The target is a MoaD/ThiS family protein from Chloroflexota, possibly one domain of it.

Target sequence: MQVNFYADLRPLAGGKTVDLNVSAPVTARQALASITRTRPALAEKIWTASGELYDHIHVFINGRQSVFLPQGMETPVQAEDTLDVFPPVGGGSER

Starting nanobody, numbered sequentially along the chain: EVQLVESGGGLVQAGGSLRLSCVASGITISDYALAWYRQPPGNERDWVATIIEERTRYADSVKGRFTVSRDNAKNTLYLQMNSLEPEDTATYYCWDPFHEIWGQGTLVTVSS

The predicted pose of the binder on its target:
Amino acid sequence: MQVNFYADLRPLAGGKTVDLNVSAPVTARQALASITRTRPALAEKIWTASGELYDHIHVFINGRQSVFLPQGMETPVQAEDTLDVFPPVGGGSER
Amino acid sequence: EVQLVESGGGLVQAGGSLRLSCVASGITISDYALAWYRQPPGNERDWVATIIEERTRYADSVKGRFTVSRDNAKNTLYLQMNSLEPEDTATYYCWDPFHEIWGQGTLVTVSS
Repeated sequence: MQVNFYADLRPLAGGKTVDLNVSAPVTARQALASITRTRPALAEKIWTASGELYDHIHVFINGRQSVFLPQGMETPVQAEDTLDVFPPVGGGSER
Repeated sequence: EVQLVESGGGLVQAGGSLRLSCVASGITISDYALAWYRQPPGNERDWVATIIEERTRYADSVKGRFTVSRDNAKNTLYLQMNSLEPEDTATYYCWDPFHEIWGQGTLVTVSS
């Protein structure tokens, strides 16, 4: 499956897109956690100290925003699926 | 302030076409993900389509009939709706997930 990172997350991920091999059903949360496990600078931007996704991180699952999905970040994902992960954007958090 | 204003809704016969517009102000739409949602009368709001950079995604119910696009020079998001069906009757909203802003909506009614 493909996970795309945007803006200042992109260099921390090592590029725009990270390919993740999924051999069994996983959730969007588990897929993102798997990628950040080996990328500590990226993990620091995405996860709170308690292991929760920051509210200002926006995750899209096949174009649908996770907060509007019934299972949120627990939505099952498969090899053909795409995640898009955004940091805060716009003027409110940037200066 | 950020504003989204939809237009182009109306009454159309089944099999017809409409083009909806969402004009944005206070943001530059080329830098964002933007989406269309719709709310059928008496029902929940449903996802229709999302554009992220040049990539587009569609709900299965509209795939092949609807096309989302944007014109960065006009700061406008479009939804081209073809082969309309009565089930497409809804109020259509554009959504900015980053500012958490909905437009006011535009009503589309598809008669049989």

All structures and outcomes here are model predictions, and none has been tested experimentally.

## Candidate 1: position 97

Changing the binder's proline 97 to isoleucine, in CDR3, weakens predicted binding. Pro97 rests against the target's Phe60, and isoleucine reaches His58 and Gln65 as well. The added contacts do not explain the decline, though proline's ring may help hold the loop in shape. The starting design stays.

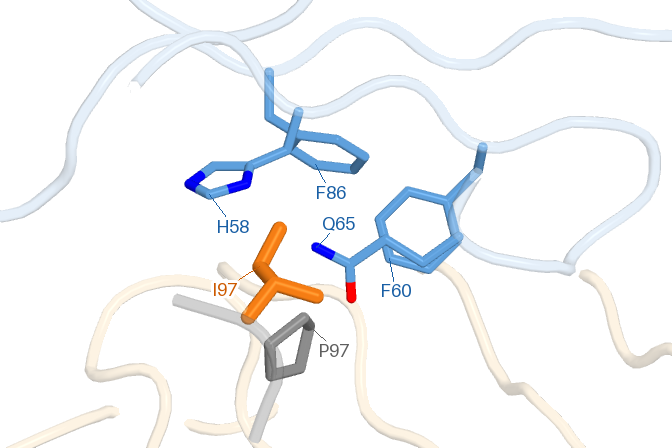
Proline 97 to isoleucine beside the target's His58, Phe60 and Gln65, with the old side chain gray, the new one orange and target residues blue. Only one of the repeated predictions is pictured each time, with dashes for its possible hydrogen bonds; the discussion ignores those that don't recur across predictions.

## Candidate 2: position 57

When arginine 57 to methionine is introduced into CDR2, predicted binding improves. Both side chains lie along the target's loop residues Asn62 and Gly63, but methionine gives up a hydrogen bond to Thr82. An uncharged group may suit this spot better, since partly burying a charge costs energy. This becomes the best design so far.

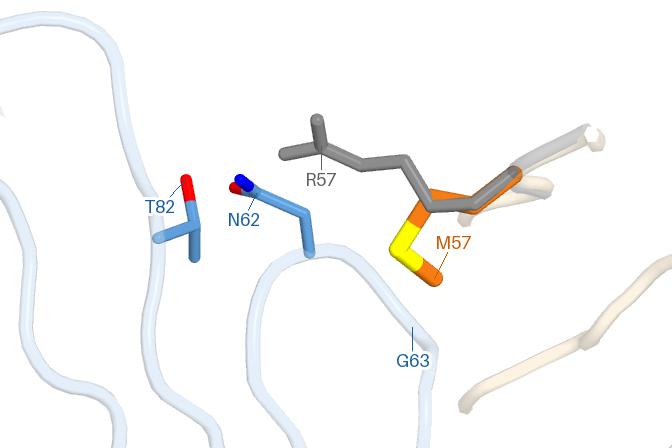
Arginine 57 to methionine near the target's Asn62, Gly63 and Thr82.

## Candidate 3: position 52

Consider isoleucine 52 to leucine, in CDR2. Relative to the best design so far, predicted affinity is lowered. Ile52 touches four strand residues of the target: Tyr6, Phe60, Asp84 and Phe86. Leucine, which branches one carbon farther out, loses Tyr6, and the binder's Arg55 loses its hydrogen bond to the same residue. Those losses probably account for the decline in this background, and Ile52 stays.

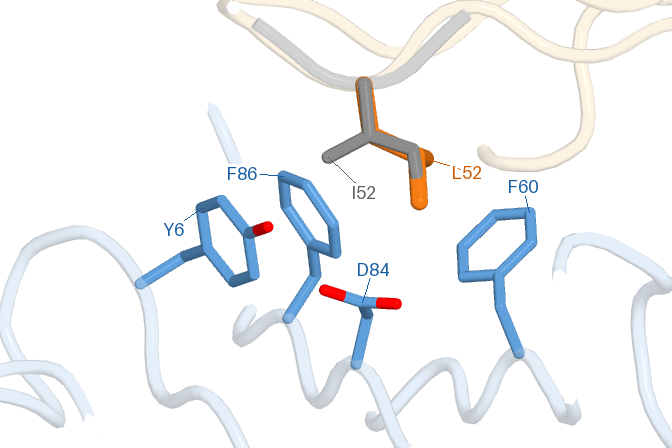
Isoleucine 52 to leucine among the target's Tyr6, Phe60, Asp84 and Phe86.

## Candidate 4: positions 50 and 98

Once threonine 50 to tyrosine and phenylalanine 98 to isoleucine are in the sequence, expected affinity is much lower. The complex can no longer be modelled with confidence. Beforehand, Thr50 in CDR2 hydrogen-bonds to the backbone of the target's Gly63, while Phe98 in CDR3 meets His58, Phe86 and Val89. Tyrosine may be too bulky so near the target's backbone, but the two effects cannot be separated. Neither edit is kept.

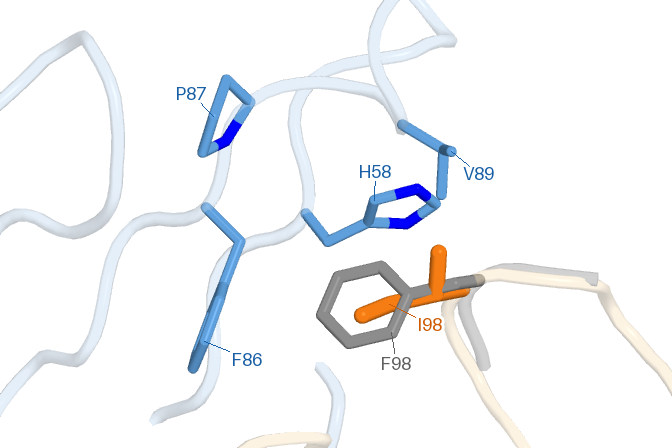
Phenylalanine 98 to isoleucine, overlaid on the earlier design's pose, with the target's His58, Phe86 and Val89.

## Candidate 5: position 97

Proline 97 to valine is predicted to be unfavorable for binding. Valine keeps the target's Phe60 and adds His58, but the binder's neighboring Phe98 loses His58 in turn. As with isoleucine, a branched side chain alone does not improve on proline, perhaps because the loop rearranges. Pro97 stays.

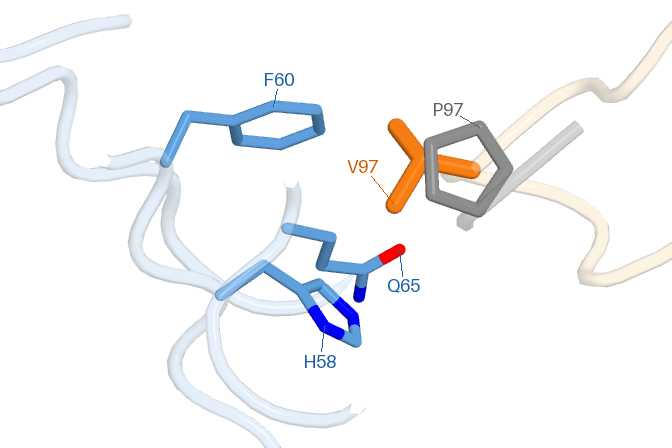
Proline 97 to valine beside the target's His58, Phe60 and Gln65.

## Candidate 6: position 95

Of the best design so far and its tryptophan 95 to serine variant, the former is predicted to bind far better. Trp95, in CDR3, hydrogen-bonds to the target's Gln65 and lies against the helix residue Phe68. Little serine makes no lasting contact, and the binder's framework Tyr37 also loses Phe68. The large ring appears to support a whole aromatic cluster, and it is retained.

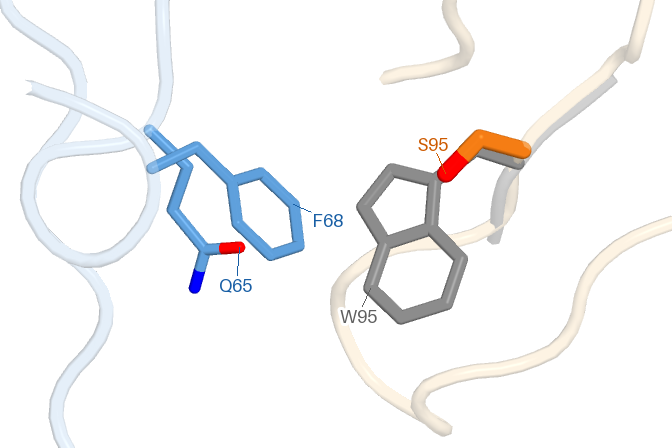
Tryptophan 95 to serine near the target's Gln65 and Phe68.

## Candidate 7: positions 50 and 55

Changing threonine 50 to asparagine and arginine 55 to lysine greatly weakens predicted binding. No reliable binding arrangement emerges. Thr50 supplies the bond to the target's Gly63, and Arg55, also in CDR2, joins a hydrogen bond to Tyr6 with a salt bridge to Asp84. Asparagine remains polar and lysine remains positive, so geometry may matter as much as chemical class at one or both sites. Both edits are dropped.

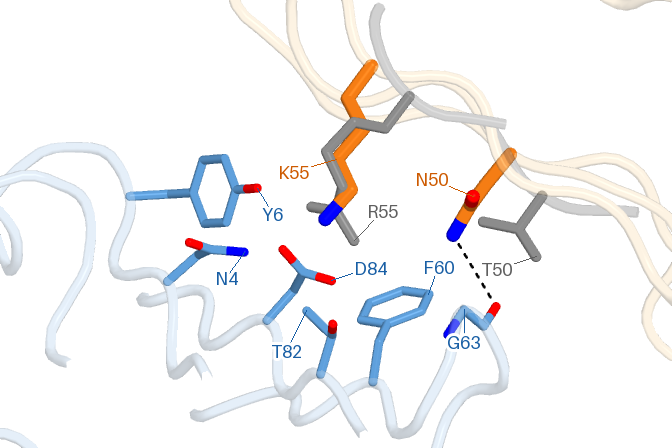
Threonine 50 to asparagine and arginine 55 to lysine near the target's Tyr6, Gly63 and Asp84.

## Candidate 8: positions 32, 52, 57 and 97

When tyrosine 32 to glycine, isoleucine 52 to leucine, methionine 57 to tyrosine and proline 97 to valine are introduced together, predicted binding improves. Tyr57 keeps the target's Asn62 and Gly63 and also reaches Asp84, forming a hydrogen bond with it. Leu52 now holds all four of isoleucine's partners, and Val97 spans the target's His58, Phe60 and Gln65. In CDR1, Gly32 gives up tyrosine's contact with the target's Phe86. Elsewhere, the binder's Thr50 gains Phe60, and Arg55 gains a hydrogen bond to Asn4.

Leu52 and Val97 each lower predicted affinity alone, so the surrounding sequence matters. The new Asp84 bond is a plausible contributor, but no edit is isolated. All four carry forward.

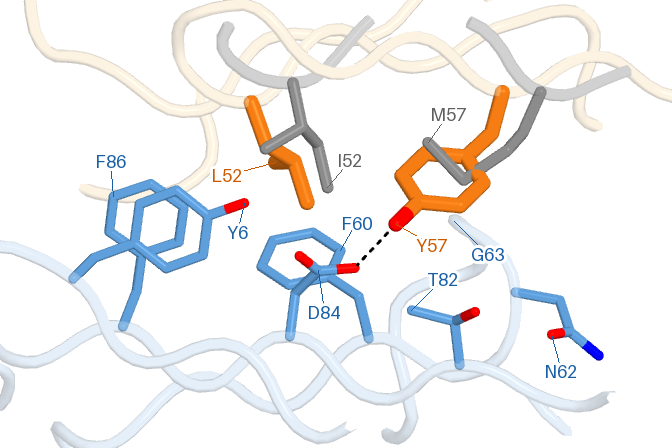
Isoleucine 52 to leucine and methionine 57 to tyrosine near the target's Tyr6, Phe60, Asn62 and Asp84.

## Candidate 9: positions 30, 52, 57 and 97

Consider serine 30 to glutamate, leucine 52 to isoleucine, tyrosine 57 to methionine and valine 97 to glutamine. Predicted affinity is sharply lowered. Position 30, in CDR1, stays clear of the target, and Ile52 keeps leucine's partners. Met57 loses the target's Asp84, and the binder's Arg55 loses Asn4. Gln97 gains a hydrogen bond to the target's His58, while Phe98 loses touch with that residue. The new bond apparently cannot offset the other changes, and the set is discarded.

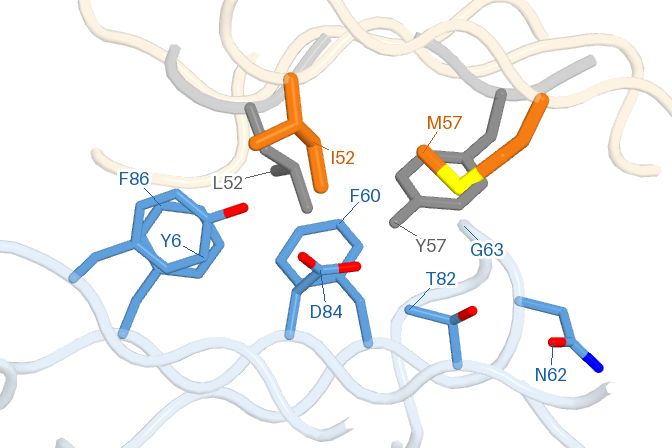
Leucine 52 to isoleucine and tyrosine 57 to methionine near the target's Phe60, Asn62 and Asp84.

## Candidate 10: positions 54 and 98

Once glutamate 54 to arginine and phenylalanine 98 to isoleucine are in place, expected affinity is higher. Position 54, in CDR2, has no stable target contact with either charge. Ile98 keeps the target's hydrophobic Phe86 and Val89 but releases His58, and the binder's Ala33 loses Phe60. The contacts do not explain the gain. Isoleucine is tolerated here, however, which casts suspicion on Tyr50 in candidate 4. Both edits join the best design so far.

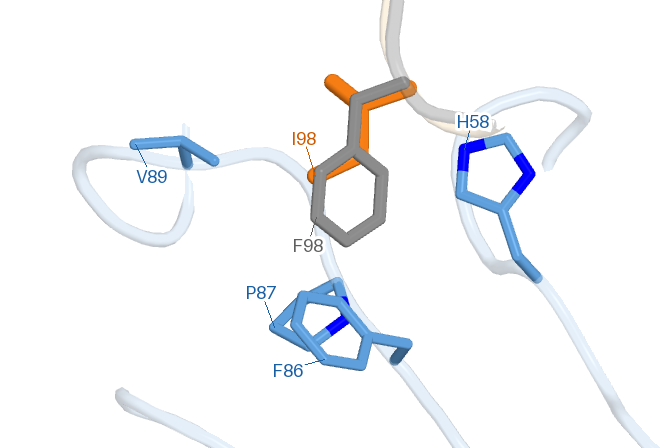
Phenylalanine 98 to isoleucine beside the target's His58, Phe86 and Val89.

## Candidate 11: positions 52 and 57

Leucine 52 to isoleucine with tyrosine 57 to valine is predicted to be strongly unfavorable for binding. Ile52 keeps the same partners, but the short Val57 reaches only the target's Gly63, losing Asn62 and Asp84. The binder's Arg55 also loses its bond to Tyr6. These losses seem to outweigh a new salt bridge from the binder's Glu53 to Lys16 and a new contact from its His99 to Val89. Neither edit is kept.

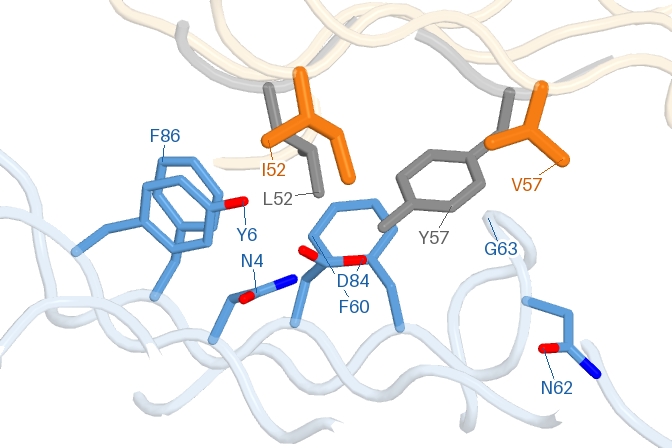
Leucine 52 to isoleucine and tyrosine 57 to valine near the target's Tyr6, Asn62, Gly63 and Asp84.

## Candidate 12: positions 31, 52, 57 and 97

Between the best design so far and a variant with aspartate 31 to valine, leucine 52 to tyrosine, tyrosine 57 to lysine and valine 97 to threonine, the former is predicted to bind far better. The variant has no dependable placement on the target. Asp31, in CDR1, only grazes the target's Phe86, but the other three positions are central. Tyrosine may crowd leucine's site, lysine restores a charge at 57, and threonine brings polarity beside the target's Phe60. Any could contribute, and all four edits are dropped.

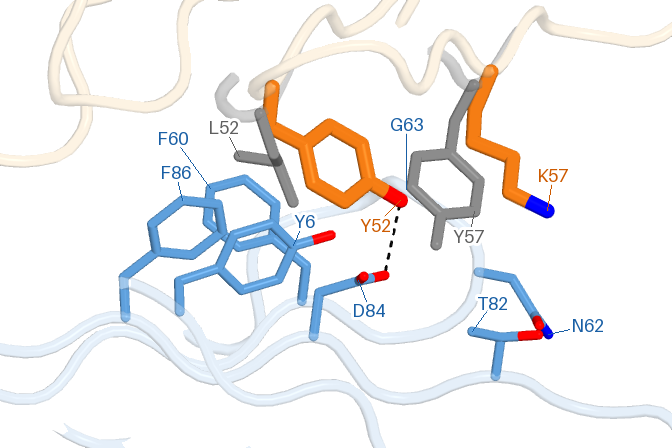
Leucine 52 to tyrosine and tyrosine 57 to lysine with the target's Tyr6, Phe60, Asp84 and Phe86.

## Candidate 13: position 55

Changing arginine 55 to tyrosine weakens predicted binding. The ring lies against the target's Asn4 and Tyr6, but the hydrogen bond to Tyr6 and the salt bridge to Asp84 disappear. Packing seems a poor substitute for arginine's charged, branched tip, which can serve both partners at once. Arg55 stays.

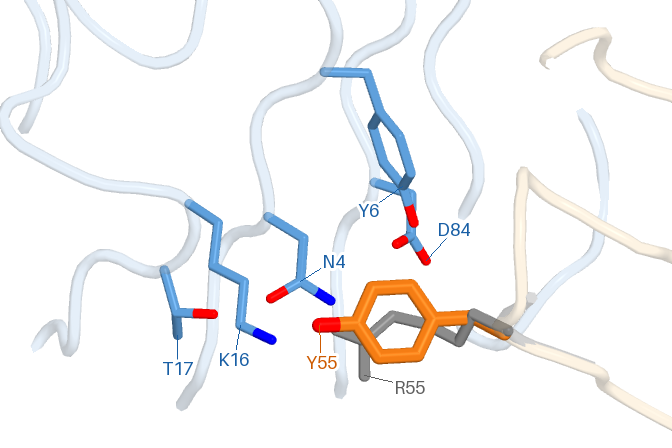
Arginine 55 to tyrosine near the target's Asn4, Tyr6 and Asp84.

## Candidate 14: positions 31, 32, 50 and 57

When aspartate 31 to glycine, glycine 32 to alanine, threonine 50 to proline and tyrosine 57 to tryptophan are introduced, predicted binding declines steeply. How this variant would sit on the target is uncertain. Asp31 and Gly32 only brush the target's Phe86, whereas the other two edits remove hydroxyl groups from residues that bond to its Gly63 and Asp84. Those losses are the likelier causes, though neither is isolated. The set is discarded.

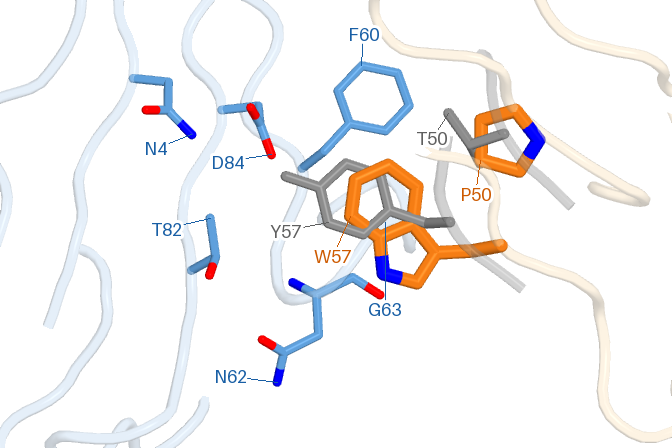
Threonine 50 to proline and tyrosine 57 to tryptophan with the target's Phe60, Gly63 and Asp84.

## Candidate 15: positions 31 and 33

Consider aspartate 31 to glutamate and alanine 33 to glycine, both in CDR1. Predicted affinity is greatly lowered. Position 31 skims the target's Phe86 either way, while removing the methyl group of Ala33 leaves only marginal contact with that ring. A gap may open, and consecutive glycines at 32 and 33 may loosen the loop, though an effect of Glu31 cannot be excluded. Neither edit is kept.

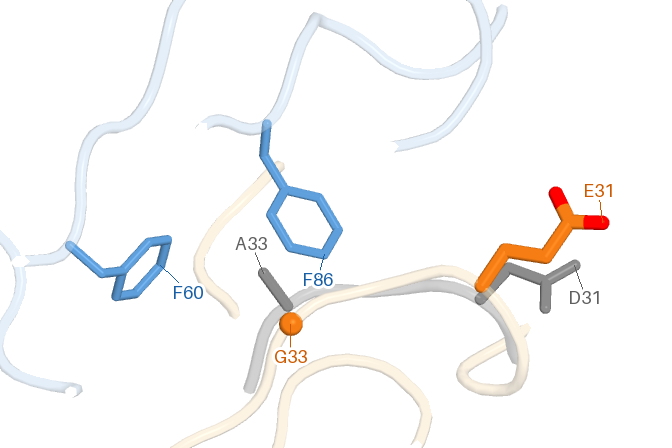
Aspartate 31 to glutamate and alanine 33 to glycine near the target's Phe60 and Phe86.

## Candidate 16: positions 32, 52, 53 and 57

Once glycine 32 to glutamate, leucine 52 to isoleucine, glutamate 53 to tryptophan and tyrosine 57 to tryptophan are in the sequence, expected affinity is much lower. Glu32 makes no lasting contact, and Ile52 keeps leucine's partners. Trp53, in CDR2, forfeits glutamate's salt bridge to the target's Arg10 and its contact with Tyr6, while Trp57 keeps Asn62 and Gly63 but loses Asp84. The binder's Ala33 and His99 gain Phe60 and Val89 respectively, but its framework Trp102 loses Phe68. The lost polar pairings plausibly drive the decline, and the edits are dropped.

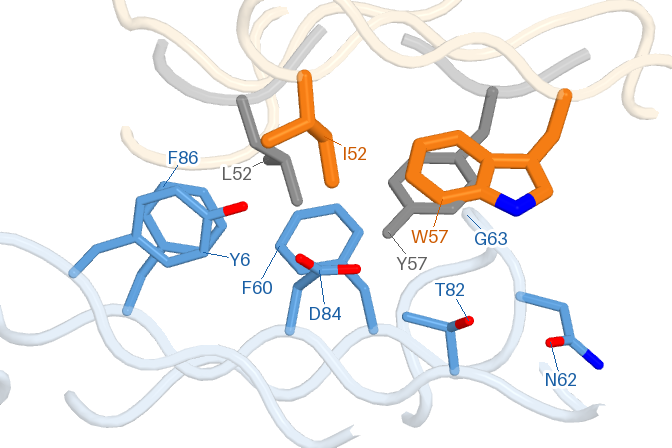
Leucine 52 to isoleucine and tyrosine 57 to tryptophan near the target's Phe60, Asn62, Gly63 and Asp84.

## What the predictions favor

Candidate 10 is the best design overall, with a confidently modelled interface and predicted binding far stronger than at the start. It differs from the starting nanobody at Gly32, Leu52, Arg54, Tyr57, Val97 and Ile98.

Final sequence: EVQLVESGGGLVQAGGSLRLSCVASGITISDGALAWYRQPPGNERDWVATILERRTYYADSVKGRFTVSRDNAKNTLYLQMNSLEPEDTATYYCWDVIHEIWGQGTLVTVSS

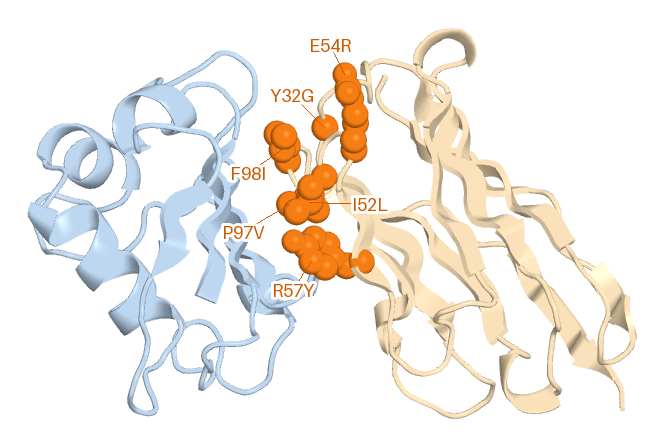
The final complex, with the target pale blue, the binder pale orange and side chains that differ from the start as orange spheres.

Over the target's Phe60 and Phe86, the predictions favor compact nonpolar side chains, supplied by the binder's Ala33, Leu52, Val97 and Ile98. Leu52 and Val97 succeed only in combination with other edits. At the target's Phe68, they favor the large Trp95, joined by the framework's Tyr37 and Trp102. The framework's Trp47, never varied, covers the target's Gly63 and Arg64.

The favored polar contacts come from CDR2: a small hydroxyl-bearing Thr50 for the target's Gly63 backbone, an acidic Glu53 for Arg10, a basic Arg55 for Tyr6 and Asp84, and Tyr57, long enough to cover Asn62 and bond to Asp84.

The predictions argue against shrinking Trp95 or trading Arg55's polar bonds for packing. Every variant that replaces Thr50, Ala33, Glu53 or an established Tyr57 also fares much worse, though always alongside other edits. Extra contacts alone are a poor guide, especially when they cost these pairings.